Designing a minibinder against an archaeal DUF4258 domain-containing protein

Target sequence: MWIEILLKKINRKNITITFSPHVFDRKEYWNLDLDKIEETIKLGKIFEKKCERPNKICFQRYFGKENITYIVITRFHKEFIEVKTTWPKKGR

Starting binder: SERDEKVRRYLIRMIRLVKRGVSNAELKAVIEEVFEDFPEDMDIAAALIAFFINLSRGGPVDAVFEQLFEILREEGVDLDEEEFRRRYEEQ

The predicted pose of the binder on its target:
Amino acid sequence: MWIEILLKKINRKNITITFSPHVFDRKEYWNLDLDKIEETIKLGKIFEKKCERPNKICFQRYFGKENITYIVITRFHKEFIEVKTTWPKKGR
Amino acid sequence: SERDEKVRRYLIRMIRLVKRGVSNAELKAVIEEVFEDFPEDMDIAAALIAFFINLSRGGPVDAVFEQLFEILREEGVDLDEEEFRRRYEEQ
């Protein structure tokens, strides 16, 4: 599977994460928790339905204390993972 | 221009803060100032905020500067990228 091959070449737990300016183009989104976004990339599940070849990967992670799930759409580059967009949703 | 000079002042300040080390509180305060100072230039504000965050979190320096200055050029901001790269490298 192309996702498994990509994740073997690029270690999501040990790579620099950058943010696209589009993450911050709305004032209500600047309250996003950047640490949760990074944690979602490093420890989250792959949401395969929102992944696109060759390098667009969607991660999701539930945070029980806040009862929210972060959805993070990324693009993998050789030396960094770029956050393209992200949003929280209530619940799992 | 007045807009160009405002962007220049934020870049100098952001580079200084990143080199010194920036707390989460300082990061949030500067981000709020940028949004307030560029109410009609949201693409510039977003670019400055991404620049500040990405540098603060150890992003790849070349990519972070390229991303910012591509947008600044698209928005007609006339600033010398090499000046700010030198500032970052020297401090």
């Amino acid at each position: 599977m192309w996702i498994e091959i990509l994740l073997k070449k690029i270690n999501r737990k040990n790579i620099t994460i950058t943010f696209s300016p589009h993450v911050f183009d709305r004032k209500e989104y600047w309250n996003l928790d950047l640490d949760k976004i990074e944690e979602t990339i490093k420890l989250g599940k792959i949401f395969e339905k929102k992944c696109e070849r060759p390098n667009k990967i969607c991660f999701q992670r539930y945070f029980g204390k806040e009862n929210i799930t972060y959805i993070v759409i990324t693009r993998f580059h050789k030396e960094f993972i770029e956050v393209k967009t992200t949003w929280p949703k209530k619940g799992r | 221009s007045e807009r160009d000079e405002k962007v220049r002042r934020y870049l100098i300040r952001m580079i200084r803060l990143v080199k010194r080390g920036v707390s989460n509180a300082e990061l949030k305060a500067v981000i709020e100032e940028v949004f307030e100072d560029f109410p009609e230039d949201m693409d510039i504000a977003a670019a400055l905020i991404a620049f500040f965050i990405n540098l603060s979190r150890g992003g790849p320096v070349d990519a972070v500067f390229e991303q910012l200055f591509e947008i600044l050029r698209e928005e007609g901001v006339d600033l010398d990228e090499e000046e700010f790269r030198r500032r970052y490298e020297e401090q």

Every structure and binding outcome described here is a computed prediction, not a measurement.

What does E32W+A46D+R57E do to the starting binder, our first template? E32 has no lasting target contact, A46 rests against target P21, F24 and D25, and R57 touches target L34 and forms salt bridges with D35 and E38.

Result: Predicted binding is much weaker, with no reliable pose. Both new acids would face acidic target residues, so repulsion is plausible, though no single substitution can be blamed.

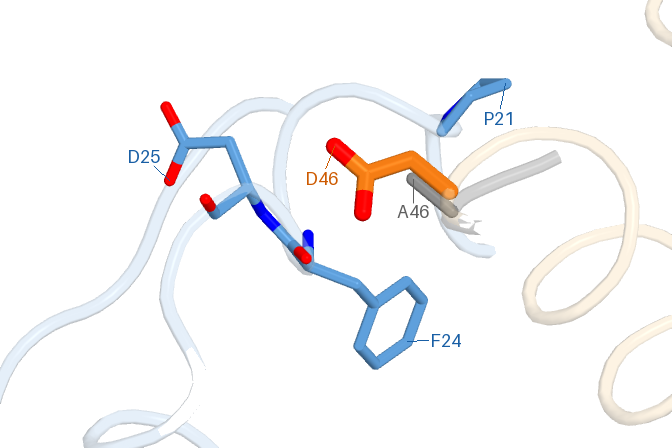
A46D beside target P21, F24 and D25, with the old side chain in gray, the new one in orange and target residues in blue. Each close-up shows one of several predicted models, with close polar atoms joined by dashes; the description keeps to bonds found in a majority of the models.

How does F35L+A50L+A63R fare? F35 lies against target K27 and W30, A50 against P21 and F24, and A63 against F80.

Result: The variant comes out far behind in the prediction and has no dependable placement. Larger side chains may not fit where the two alanines sit.

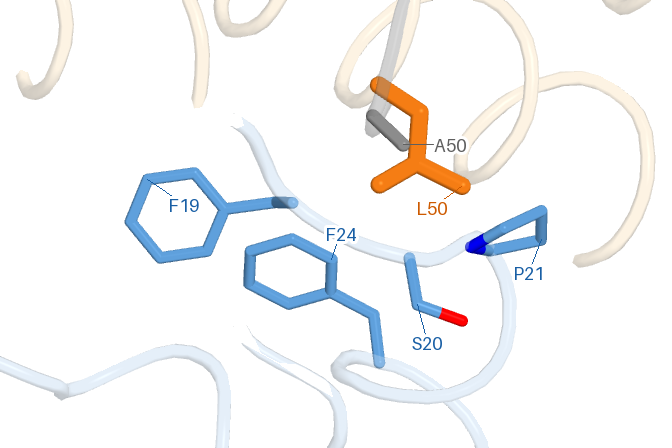
A50L near target F19, S20, P21 and F24.

What about E32Q+A46S+I49F? E32 is free of steady contacts, A46 meets target P21, F24 and D25, and I49 touches F24.

Result: The set is computed to be unfavorable. Q32 stays unengaged, S46 keeps P21 and F24 and hydrogen-bonds to the F24 backbone, and F49 still touches F24. Binder D43 now sits near target D25, and these like charges may offset the added bond.

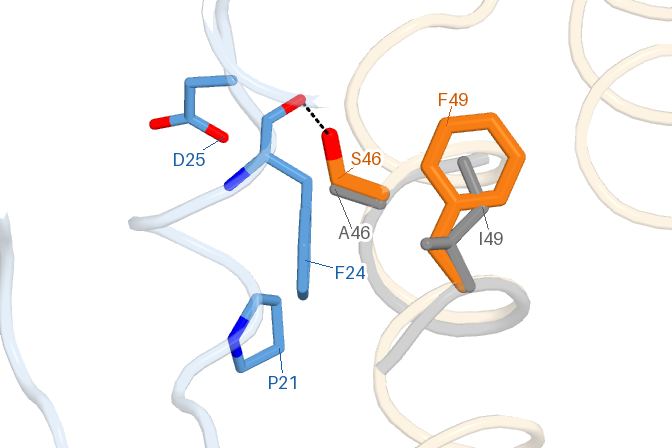
A46S and I49F with target P21, F24 and D25.

What follows from R57T alone, in helix 3, where the arginine touches target L34 and pairs with D35 and E38?

Result: It is predicted to be tolerated, with about no change, and the template stays. T57 only grazes target T16 and I17, and binder P60 loses target T18. The salt bridges appear dispensable, perhaps because exposed ion pairs gain little over contact with water.

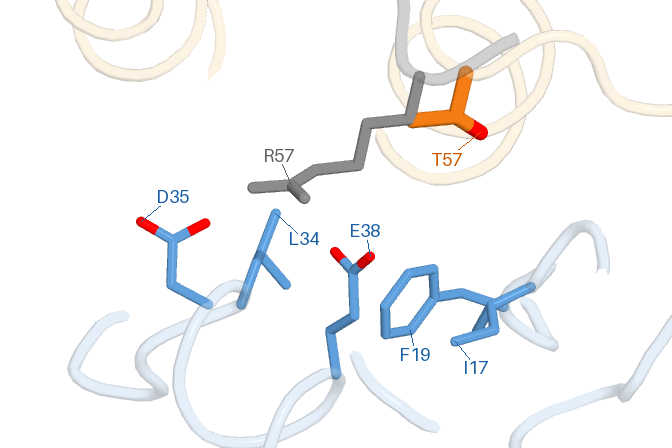
R57T among target I17, F19, L34, D35 and E38.

What happens with P60Y, in the loop where proline rests on target T16, T18 and F80?

Result: The variant comes out far ahead in the prediction and becomes the template. Y60 lies against target E79 and F80, and its backbone hydrogen-bonds to T18. Binder N54 gains contact with target F19, while I53 loses it. Unlike proline, tyrosine has a backbone NH to donate and a broad ring, and both probably help.

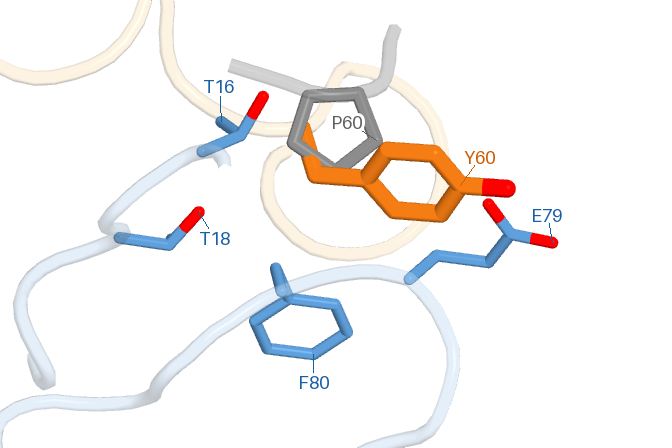
P60Y with target T16, T18, E79 and F80.

Where does F35D+I53T+R57A+Y60F lead? F35 touches target K27 and W30, I53 touches F24 and L34, R57 has its salt bridges, and Y60 engages T18, E79 and F80.

Result: The set is predicted to be severely damaging, leaving no trustworthy pose. Making two hydrophobic contacts polar is a likely cause, although the four effects cannot be separated.

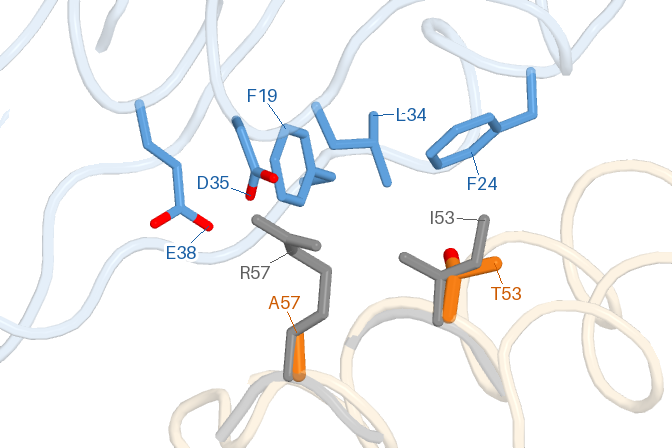
R57A and I53T, overlaid on the template's pose, near target F19, F24, L34, D35 and E38.

How does the complex respond to F35Y+P39R+Y60P+I71V? F35 meets target K27 and W30, P39 has no stable partner, Y60 holds T18, E79 and F80, and I71 touches P21.

Result: Predicted binding weakens greatly, and the binder docks differently. Y35 now touches target P21 and hydrogen-bonds to the F19 backbone, R39 and P60 make no lasting contact, and V71 brushes T16. Undoing P60Y probably contributes.

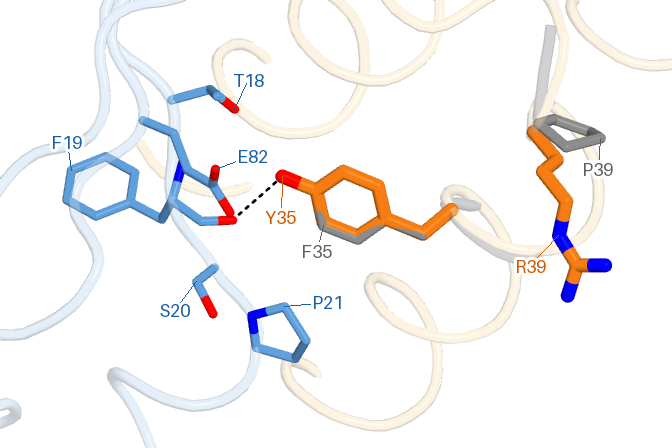
F35Y and P39R near target T18, F19, S20, P21 and E82, with the template overlaid on the variant's pose.

And F35Y by itself, adding a hydroxyl to the helix 2 ring that faces target K27 and W30?

Result: It is computed to be highly unfavorable. The pose changes again, taking Y35 to target P21. This template apparently accommodates the hydroxyl poorly, though the contacts do not show why.

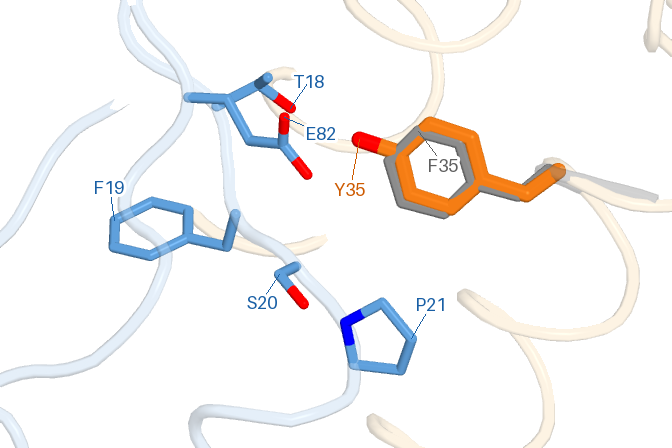
F35Y near target T18, F19, S20 and P21, with the template overlaid on the variant's pose.

What comes of K28D+I49V+I53V? K28 touches target W30, both isoleucines touch F24, and I53 also reaches L34.

Result: The trio is predicted to be advantageous and becomes the template. D28 has no steady contact, both valines keep target F24, and binder Q67 gains a hydrogen bond to the target F19 backbone. Shorter hydrophobic side chains may let helix 3 settle closer, but the credit belongs to the set.

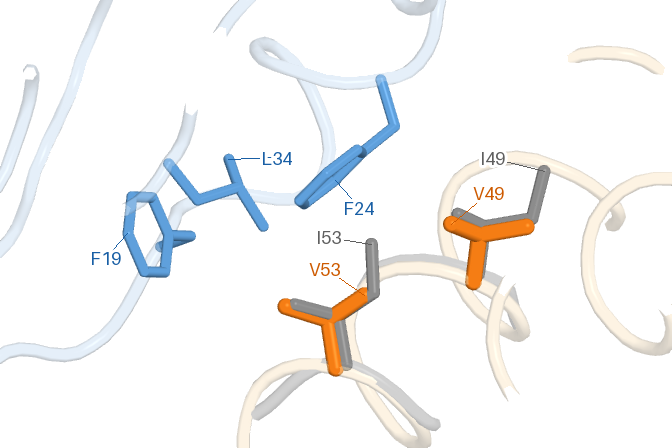
I53V and I49V with target F19, F24 and L34.

What is the effect of I31A+A46I+R57F+G59R? I31 contacts target Y29, A46 contacts F24 and D25, R57 contacts L34, D35 and E38, and G59 skims I17 and T18.

Result: The set is predicted to destabilize the complex badly, and no convincing pose emerges. Added bulk at 46 or 59 may crowd the target, while A31 would offer Y29 less surface.

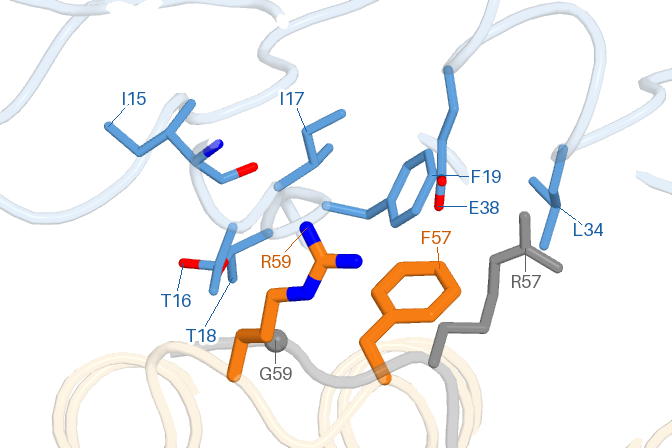
R57F and G59R, overlaid on the template's pose, near target residues I15 to F19, L34 and E38.

How does V49D do, at a helix 3 position that rests on target F24?

Result: Predicted binding is far weaker, and the binder finds no reliable position. Burying a carboxylate against an aromatic ring would strip it of water without supplying a partner.

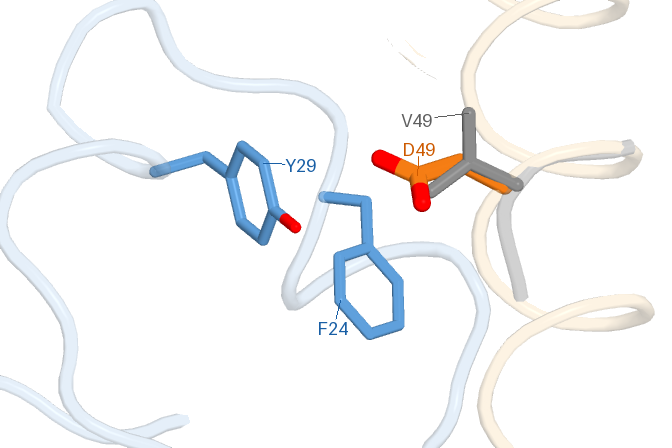
V49D, overlaid on the template's pose, beside target F24 and Y29.

What does R9S+Y60P+L68V+I71V bring? R9 and L68 have no regular target partners, Y60 engages target T18, E79 and F80, and I71 touches P21.

Result: The variant falls far behind in the prediction, and its pose shifts. P60 touches target T18 and F80 without the hydrogen bond, and S9, V68 and V71 make no steady contact. Binder N54 loses its packing on target F19, and Q67 its bond there. Restoring proline is again a likely contributor.

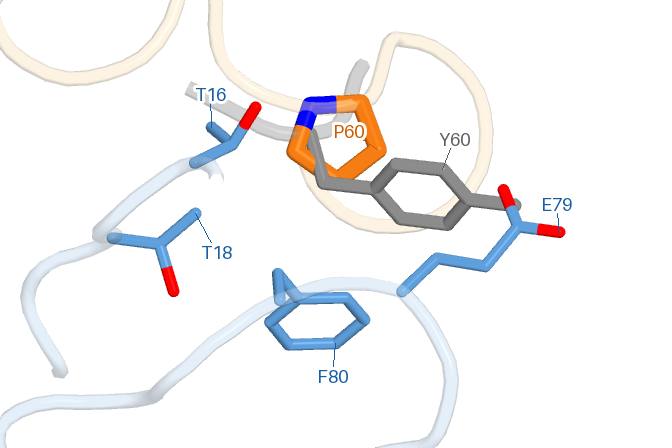
Y60P with target T16, T18, E79 and F80.

What about G59L, where the loop passes lightly over target I17 and T18?

Result: This substitution is predicted to be very damaging, with no dependable pose. There may be no room for a side chain, or the loop may need a backbone shape that glycine adopts most easily.

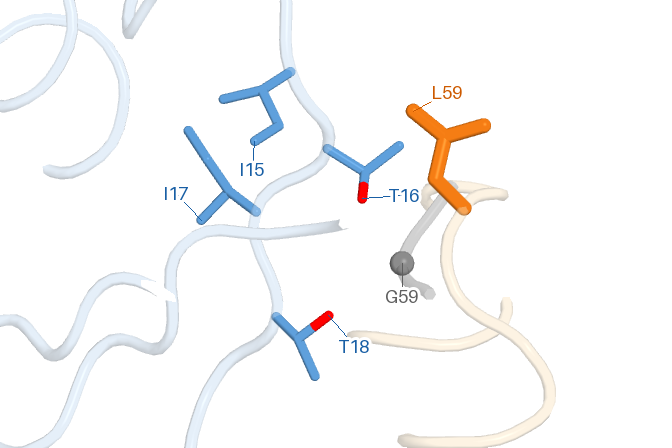
G59L, overlaid on the template's pose, beside target I15, T16, I17 and T18.

How does A46S+V53D+Y60W turn out? A46 touches target F24 and D25, V53 touches F24, and Y60 meets T18, E79 and F80.

Result: The combination is computed to be strongly unfavorable, and its placement is uncertain. D53 would put a charge against F24, as D49 did, so this round says little about tryptophan at 60.

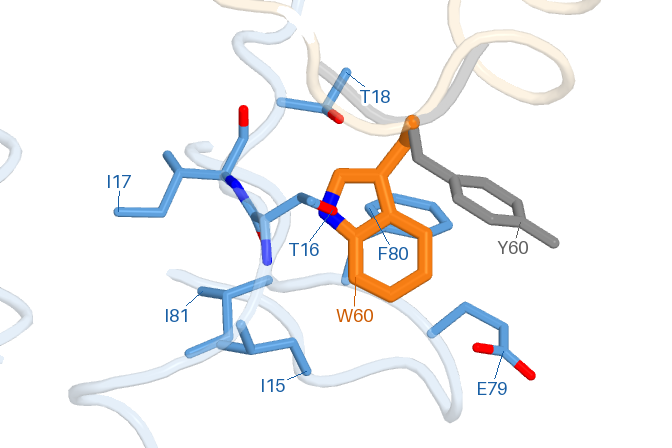
Y60W, overlaid on the template's pose, near target residues I15 to T18, E79, F80 and I81.

What happens with R57E+Y60F+Q67N? R57 pairs with target D35 and E38, Y60 lies on E79 and F80, and Q67 touches P21 and bonds to the F19 backbone.

Result: Predicted binding drops sharply, and no credible pose remains. E57 would face two acids, a harsher change than the neutral T57, and N67 may be too short for its bond. The part played by the Y60 hydroxyl is unresolved.

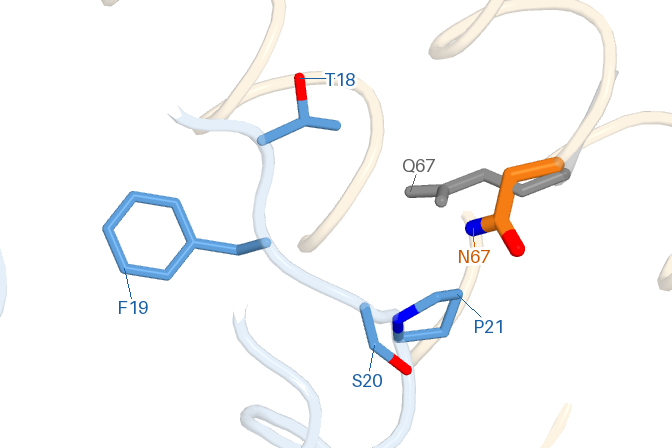
Q67N, overlaid on the template's pose, near target T18, F19, S20 and P21.

What does F35Y+D41H+D43K+E74D do? In this template F35 touches target Y29, D43 lies near the like-charged target D25, and D41 and E74 have no lasting contacts.

Result: The set is predicted to stabilize the complex and becomes the template. Y35 hydrogen-bonds to the target F24 backbone and lies against K27, Y29 and W30, while binder D28 and V49 also gain Y29. H41, K43 and D74 make no steady contacts, but K43 removes the like-charge pairing. F35Y alone was unfavorable in an earlier template, so its value seems to depend on the surrounding substitutions.

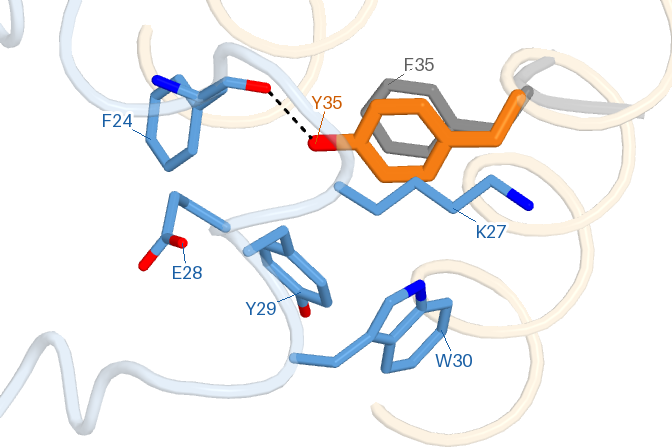
F35Y with target F24, K27, E28, Y29 and W30.

How does E36P+A47R+A50G fare? E36 has no stable partner, A47 grazes target P21, and A50 rests on P21 and F24.

Result: It comes out far behind in the prediction. P36 stays unengaged, R47 only brushes target P21, H22 and D25, and G50 only brushes F19, P21 and F24. Binder D28 loses its contacts with target Y29 and W30. Proline and glycine may unsettle their helices, and glycine removes a methyl group from the interface.

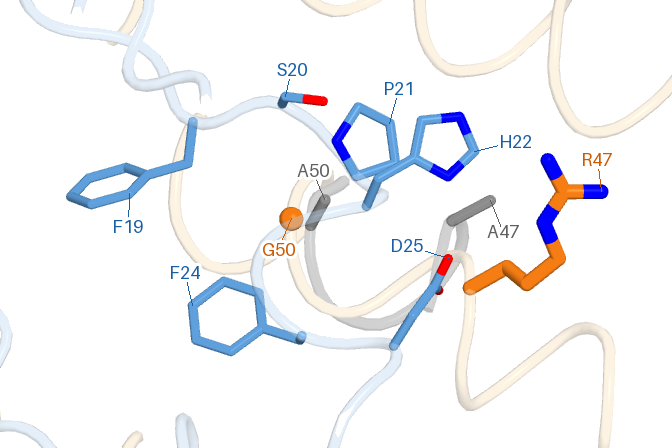
A50G and A47R near target F19, S20, P21, H22, F24 and D25.

The best design overall carries P60Y, K28D+I49V+I53V and F35Y+D41H+D43K+E74D. Its predicted binding is far stronger than the starting binder's, and its interface is modelled with confidence.

Final binder: SERDEKVRRYLIRMIRLVKRGVSNAELDAVIEEVYEDFPEHMKIAAALVAFFVNLSRGGYVDAVFEQLFEILRDEGVDLDEEEFRRRYEEQ

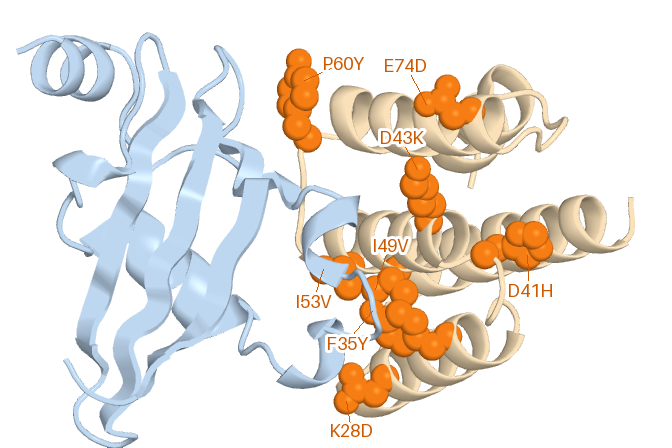
The final complex, with the target in pale blue, the binder in pale orange and side chains that differ from the start as orange spheres.

What does this target want from a binder? The predictions favor compact, nonpolar side chains around target F24, supplied by binder A46, V49, A50 and V53. Along target T18 and F19 they favor hydrogen bonds from N54, Q67 and the backbone of Y60, whose ring covers target E79 and F80. Binder A63 adds contact with F80, and I71 with P21.

Target Y29 and W30 are met by binder D28, I31 and an aromatic ring at 35, with tyrosine favored only in the later context. R57 complements target D35 and E38, although threonine was tolerated.

The predictions argue against a charge at 49, leucine in place of G59 and proline at 60. Less certainly, since these substitutions came in groups, they also discourage acids facing target D25, D35 or E38, polar residues at 53, and replacing the alanines at 46 and 50.